The target is a phosphoribosyltransferase domain-containing protein from Jeotgalibaca.

Target sequence: MALFHDRQDAGSQLATKLSHYQHQDVVVYALPRGGLPIANEIAHYLSAPLELLITHKIGHPFNTEYAIGAISENGKAIYNPSEIMKVDDDWLMYEEAKLKNEIKRRRLKYKKQDDHPSLIGKTAILVDDGIATGYTMLAAIDDIKKKNPKAIVVAIPVIPEFMAQKLEQAIQEVVTVERTRHYLGAVSAYYEQFNQLSDDDVITSLQFRASTTNS

Starting minibinder sequence: MNAKEFKAINNVLNARLDELKALQKAGPSEELARQIAIARAIINETFPELREAMEREAREEREANQ

Structure prediction before any mutation:
Amino acid sequence: MALFHDRQDAGSQLATKLSHYQHQDVVVYALPRGGLPIANEIAHYLSAPLELLITHKIGHPFNTEYAIGAISENGKAIYNPSEIMKVDDDWLMYEEAKLKNEIKRRRLKYKKQDDHPSLIGKTAILVDDGIATGYTMLAAIDDIKKKNPKAIVVAIPVIPEFMAQKLEQAIQEVVTVERTRHYLGAVSAYYEQFNQLSDDDVITSLQFRASTTNS
Amino acid sequence: MNAKEFKAINNVLNARLDELKALQKAGPSEELARQIAIARAIINETFPELREAMEREAREEREANQ
Repeated sequence: MALFHDRQDAGSQLATKLSHYQHQDVVVYALPRGGLPIANEIAHYLSAPLELLITHKIGHPFNTEYAIGAISENGKAIYNPSEIMKVDDDWLMYEEAKLKNEIKRRRLKYKKQDDHPSLIGKTAILVDDGIATGYTMLAAIDDIKKKNPKAIVVAIPVIPEFMAQKLEQAIQEVVTVERTRHYLGAVSAYYEQFNQLSDDDVITSLQFRASTTNS
Repeated sequence: MNAKEFKAINNVLNARLDELKALQKAGPSEELARQIAIARAIINETFPELREAMEREAREEREANQ
């Protein structure tokens, strides 16, 4: 059933699908936490800088694990229009502020500042470990557009066909290992090992990358 | 069960679910995992009907304000 052993395996397979970017001016953006191991493999393959693009899902007020949107560090919240019309405006305002504060906390904890305030002339490759509803990636795209990139590419190991088509309307290219009309309902279904990543896992990964690029 | 009753139940269960998740993070246990699974199951079982009720209420409110 599983397409990938783990996120590192998915990243290795996905990186080979990005070979046409090997000689372009690319910056790889990981959506932490799950996107980071995959983005590490891609950035290594492309000899490209790696940055973090921190987003957070927005849950329904009466089912906090049901996503109705997402918010990014520097962008506006993105919502499912049919859900937001049914939700209290004061609750949304409070929730957005709370999640922005959580994103700030994570940025500070990771101690990785974005060294690319502008992407003029550069291609941004946005990476996550999978997409189901796509809200976090749509929020990430909105955030990256503020940097004026030459192109935006989404690199995802597995994606539903309808979501890939939706993203292709907003960006240059979607690159994937598996693009399916018969999505298994959860990203984890495509991985043999899909451990929940902690903030410490992210920090350790960033430190390891720094040590291997500085011989 | 009507929308008001579903909202009240789901508010309590979501607040409890958040509390249980914080407790599990601080000290994992099988009992906390079971309680989390139960809360999730109840929320997810009732949520589709709650969403329909909320949409109906929102539509009726918009029509009344036209």

All structures and binding outcomes here are computed predictions, and none has been measured.

What is the verdict on Leu17Ala/Ala58Leu in the binder?

Prediction: Strongly detrimental, so the starting design remains the reference. Leu17, in the binder's first helix, packs against target Glu65, while Ala58, in the second, has no stable contact. The variant yields no reliable model of the complex. Alanine may be too short to reach Glu65, though the added leucine could also be responsible.

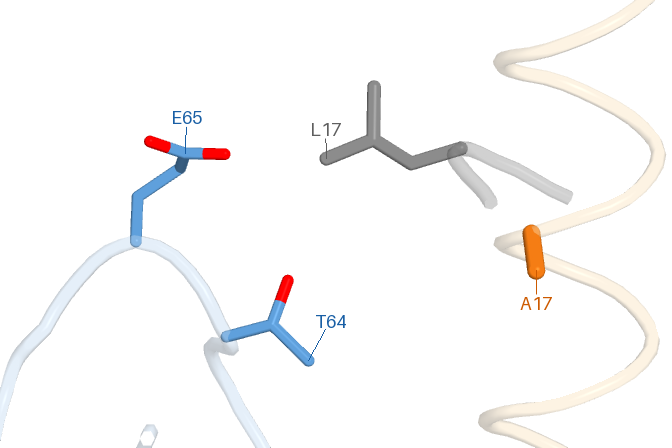
Leu17Ala beside target Thr64 and Glu65, with the old side chain in gray, the new one in orange and target residues in blue. Dashes in these pictures mark polar contacts in a single prediction; the description keeps to bonds found in a majority of the models.

With Asn10Leu/Ala41Gly, would the binder hold the target more firmly?

Prediction: Yes, more firmly, and this variant becomes the reference. In the first helix, Asn10 hydrogen-bonds to the backbone of target Phe62, whereas Leu10 packs against that residue. Position 41, in the second helix, makes no lasting contact either way, and binder Met54 loses its packing on target His60 and Phe62. A nonpolar neighbour plausibly suits the phenyl ring, but the two substitutions cannot be credited separately.

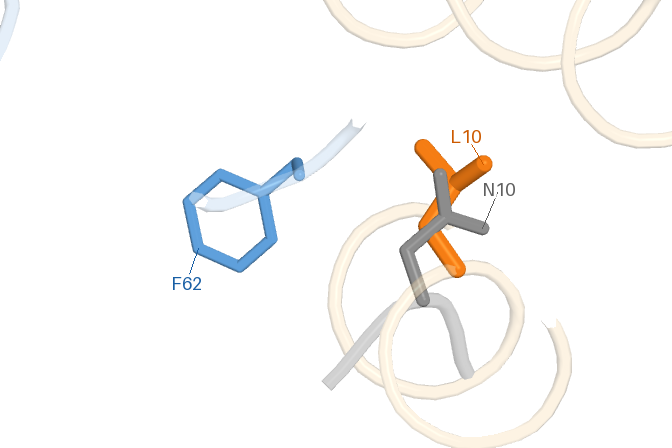
Asn10Leu beside target Phe62.

Would Asn14Glu/Phe47Glu count as an affinity-maturing change?

Prediction: No, it erodes affinity severely. In the reference, binder Asn14 hydrogen-bonds to the backbone of target Phe62 and Thr64 and packs on Thr64. Phe47, in the second helix, lies against target His60, Phe62, Asn63 and Tyr66. The variant cannot be placed with confidence. Glutamate lacks asparagine's hydrogen-bond donor, and at position 47 it would bring a charge into a largely aromatic patch.

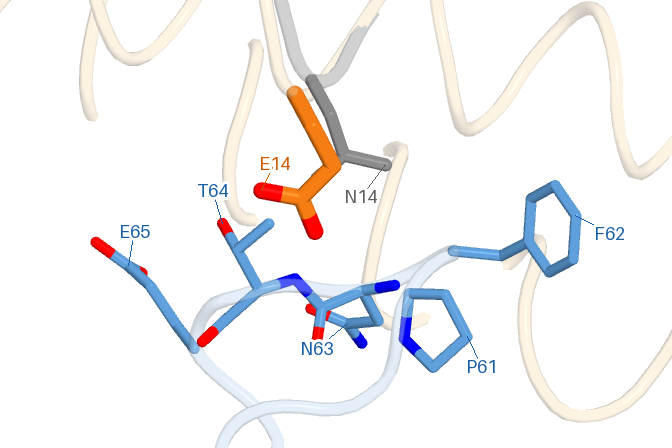
Asn14Glu overlaid on the reference pose, with target Pro61 through Glu65.

Does binding survive Lys7Tyr/Phe47Trp/Leu50Glu intact?

Prediction: No, it weakens sharply. Binder Lys7, Phe47 and Leu50 all pack on target Phe62, and replacing them together leaves no dependable binding mode. The two larger rings may crowd this spot, while glutamate puts a charge where leucine offers a nonpolar surface. Any of the three could account for the loss.

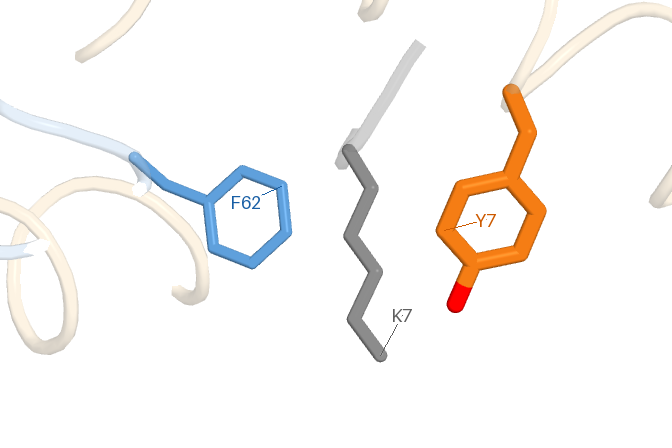
Lys7Tyr overlaid on the reference pose, with target Phe62.

What does Leu10Glu/Asn11Thr do to the binder's affinity for the target?

Prediction: Lowers it greatly. Binder Leu10 and Asn11 sit side by side in the first helix, both against target Phe62, and the variant's position on the target is uncertain. A carboxylate is probably a poor partner for the phenyl ring, and threonine, branched close to the backbone, may not reproduce asparagine's fit.

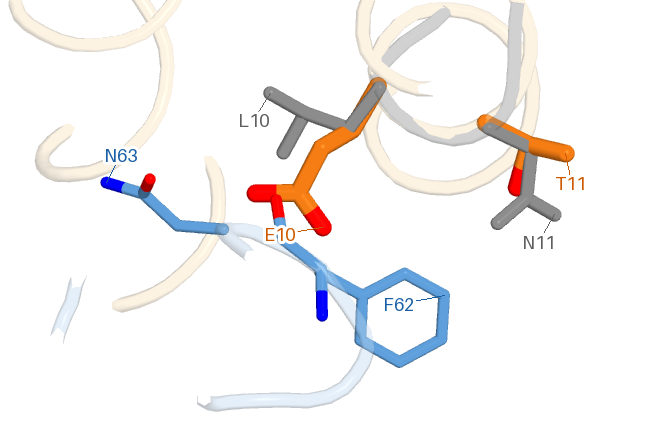
Leu10Glu/Asn11Thr overlaid on the reference pose, with target Phe62 and Asn63.

What is the verdict on Arg40Lys/Phe47Leu?

Prediction: Highly detrimental. Binder Arg40, in the second helix, packs on target Glu65 and forms a salt bridge with it. Lysine keeps the charge but lacks the flat guanidinium group, while leucine keeps position 47 hydrophobic but removes the ring. No convincing complex emerges, which suggests that shape matters at one or both positions.

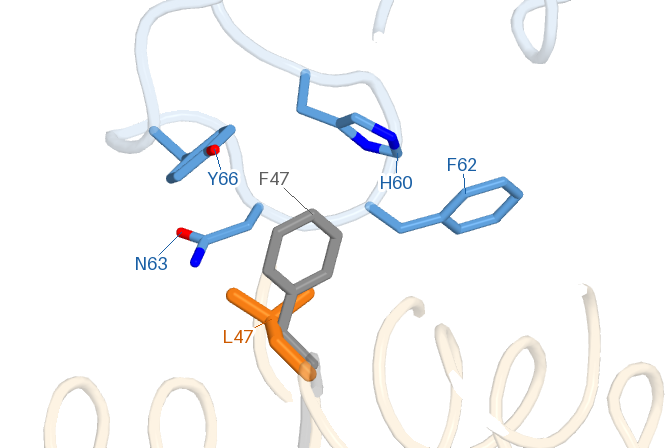
Phe47Leu overlaid on the reference pose, with target His60, Phe62, Asn63 and Tyr66.

Would Leu17Val/Phe47Leu give the binder a firmer grip?

Prediction: No, a much looser one. Both substitutions shrink a hydrophobic side chain, one facing target Glu65 and the other the patch around target His60 and Tyr66, and the modelled complex is unreliable. Phe47Leu now appears in two poor variants, making it the natural suspect, although each also alters a residue that touches Glu65.

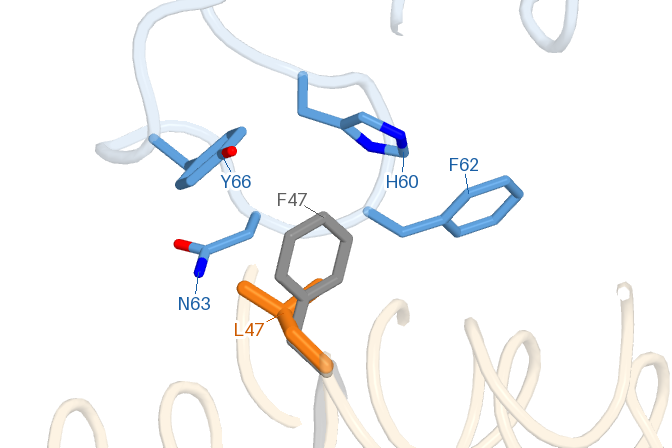
Phe47Leu from this variant overlaid on the reference pose, with target His60, Phe62, Asn63 and Tyr66.

Does Asp18Glu/Asn44Asp/Phe47Arg mature the binder's affinity?

Prediction: No, affinity falls steeply. In the reference, binder Asp18 only grazes target Thr64, while Asn44, in the second helix, hydrogen-bonds to target Asn63. The variant has no well-defined pose. Aspartate cannot donate a hydrogen bond as asparagine can, and a flexible, charged arginine is probably a poor stand-in for the ring of Phe47.

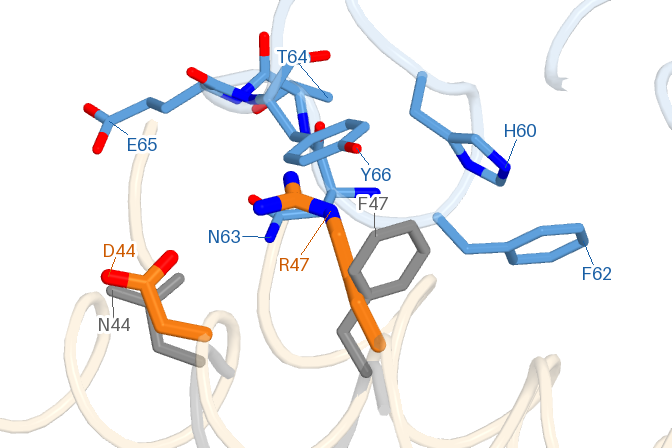
Asn44Asp/Phe47Arg overlaid on the reference pose, with target His60 and Phe62 through Tyr66.

Does binding come through Leu17Gln/Phe47Asp intact?

Prediction: No, it weakens greatly. Two hydrophobic binder residues turn polar, and no trustworthy arrangement of the chains results. Glutamine may pack less well than leucine against target Glu65. Aspartate is short and charged, so it is unlikely to cover the surface that Phe47 spans from target His60 to Tyr66.

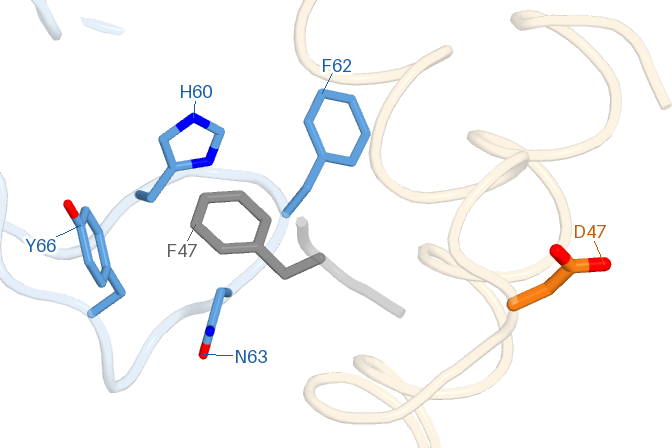
Phe47Asp overlaid on the reference pose, with target His60, Phe62, Asn63 and Tyr66.

How does Lys7Arg/Leu10Val/Arg51Leu affect affinity?

Prediction: It lowers it by a wide margin. Binder Arg51, in the second helix, hydrogen-bonds to target Tyr66 and forms a salt bridge with target Glu83, and a leucine side chain can do neither. The other substitutions reshape two residues that pack on target Phe62. With no credible pose for the variant, the loss cannot be assigned to either site.

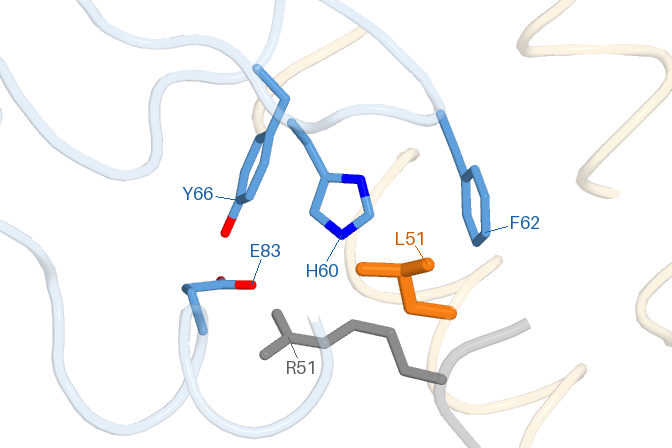
Arg51Leu with target His60, Phe62, Tyr66 and Glu83.

What is the verdict on Ala58Glu/Ala64Asn?

Prediction: Beneficial, and the reference now takes on both substitutions. Neither alanine, late in the binder's second helix, has a stable contact with the target. Glu58 just brushes target Lys86, and binder Asn64 still makes no lasting contact. A negative charge near that lysine may help, but so faint a contact explains little of the gain.

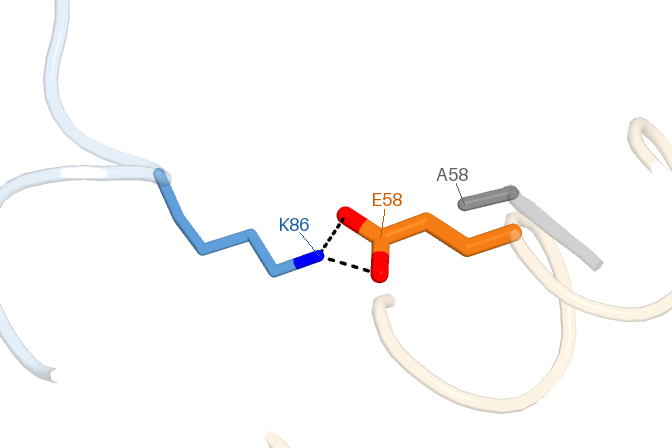
Ala58Glu beside target Lys86.

Would the binder hold on more firmly with Asp18Ala/Thr46Tyr/Glu55Asp?

Prediction: Yes, more firmly, making this variant the new reference. Binder Glu55 forms a salt bridge with target Lys86 in the starting design but has no stable contact by this stage, and Asp55 restores the bridge. Ala18 gives up a marginal contact with target Thr64, and position 46 has no steady partner before or after. The shorter acid may present its charge better, though the other substitutions could contribute.

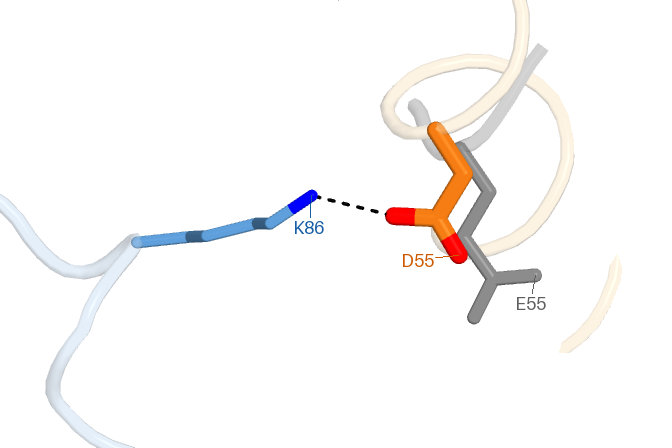
Glu55Asp beside target Lys86.

Would Leu10Trp/Leu17Phe be considered affinity-maturing?

Prediction: No, it erodes affinity heavily. In the reference these binder leucines rest on target Phe62 and Glu65, respectively, and with aromatic rings in their place the pose is no longer reliable. Smaller residues at these positions also appear in poor variants, so a leucine-sized fit may matter more than added hydrophobic surface.

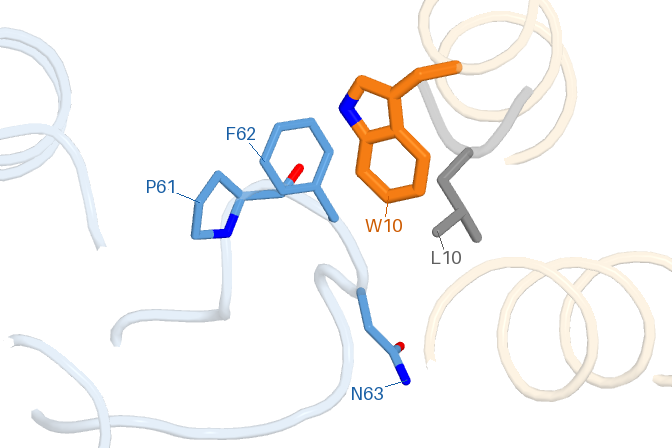
Leu10Trp overlaid on the reference pose, with target Pro61, Phe62 and Asn63.

Does binding stay intact with Lys7Leu/Asn44Ser?

Prediction: No, it becomes far weaker. Binder Lys7 packs on target Phe62, presumably through its long hydrocarbon stem, and Asn44 hydrogen-bonds to target Asn63. The variant lacks a convincing binding mode. Serine may be too short to keep the hydrogen bond, and leucine may not match lysine's reach.

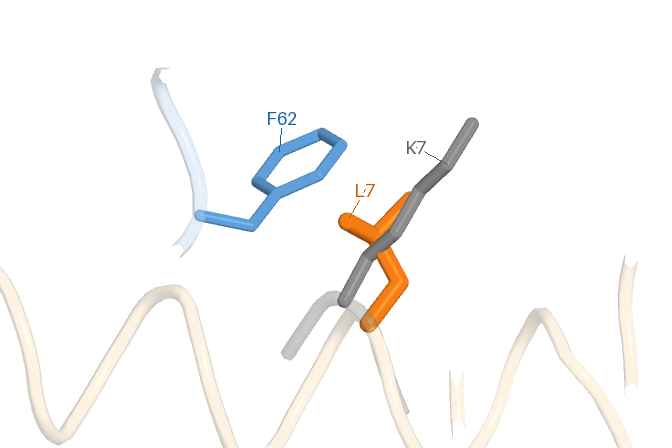
Lys7Leu beside target Phe62.

What does Leu17Lys/Phe47Met/Arg51Lys do to affinity?

Prediction: Lowers it drastically, leaving the reference unchanged. Lys17 could in principle pair with target Glu65, and Lys51 retains a positive charge for target Glu83, yet no dependable complex forms in the model. Lysine may struggle to engage target Tyr66 and Glu83 together as arginine does, and methionine lacks the flat face of Phe47.

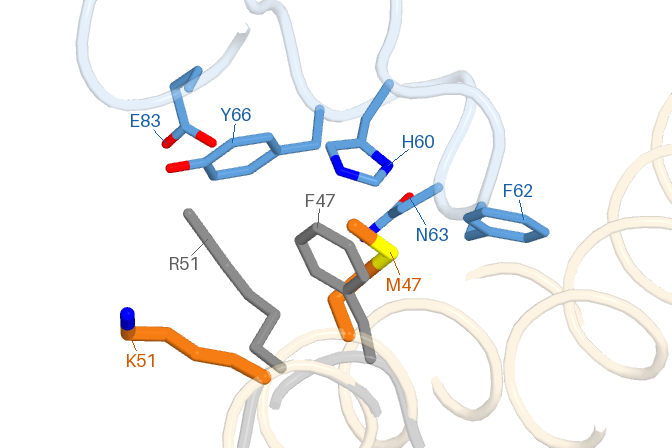
Phe47Met/Arg51Lys overlaid on the reference pose, with target His60, Phe62, Asn63, Tyr66 and Glu83.

The best design overall carries Asn10Leu/Asp18Ala/Ala41Gly/Thr46Tyr/Glu55Asp/Ala58Glu/Ala64Asn. It is predicted to bind far better than the starting design, with a confidently modelled interface.

Final sequence: MNAKEFKAILNVLNARLAELKALQKAGPSEELARQIAIARGIINEYFPELREAMDREEREERENNQ

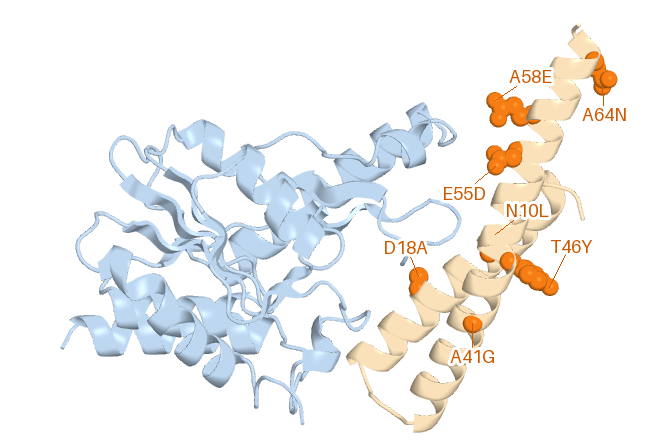
The final complex, with the target in pale blue, the binder in pale orange and side chains that differ from the start as orange spheres.

What does this target want from a binder?

The predictions favor two helices that enclose the target loop from His60 to Tyr66. Target Phe62 is the hub, surrounded by binder Lys7, Leu10, Asn11, Phe47 and Leu50, which suggests a need for close packing by moderately sized side chains. Phenylalanine is favored at position 47, where it also meets target His60, Asn63 and Tyr66. Every variant replacing it fares far worse, though always with other substitutions present.

Along the loop, the models favor amides at binder positions 14 and 44, where asparagines hydrogen-bond to the target backbone, Thr64 and Asn63, with binder Ile43 also packing on Asn63. Target Glu65 takes a leucine at position 17 for packing and salt bridges from Lys21 and Arg40. At the edge of the site, the predictions favor arginine at position 51 for target Tyr66 and Glu83, and aspartate at 55 for target Lys86.

They argue against adding charges at positions 10, 14, 47 and 50, resizing the leucines at 10 and 17, and assuming lysine can replace arginine, although each caution rests on combined substitutions. Apart from the variant containing Asn10Leu, the predicted gains come from peripheral positions, with the central contacts left in place.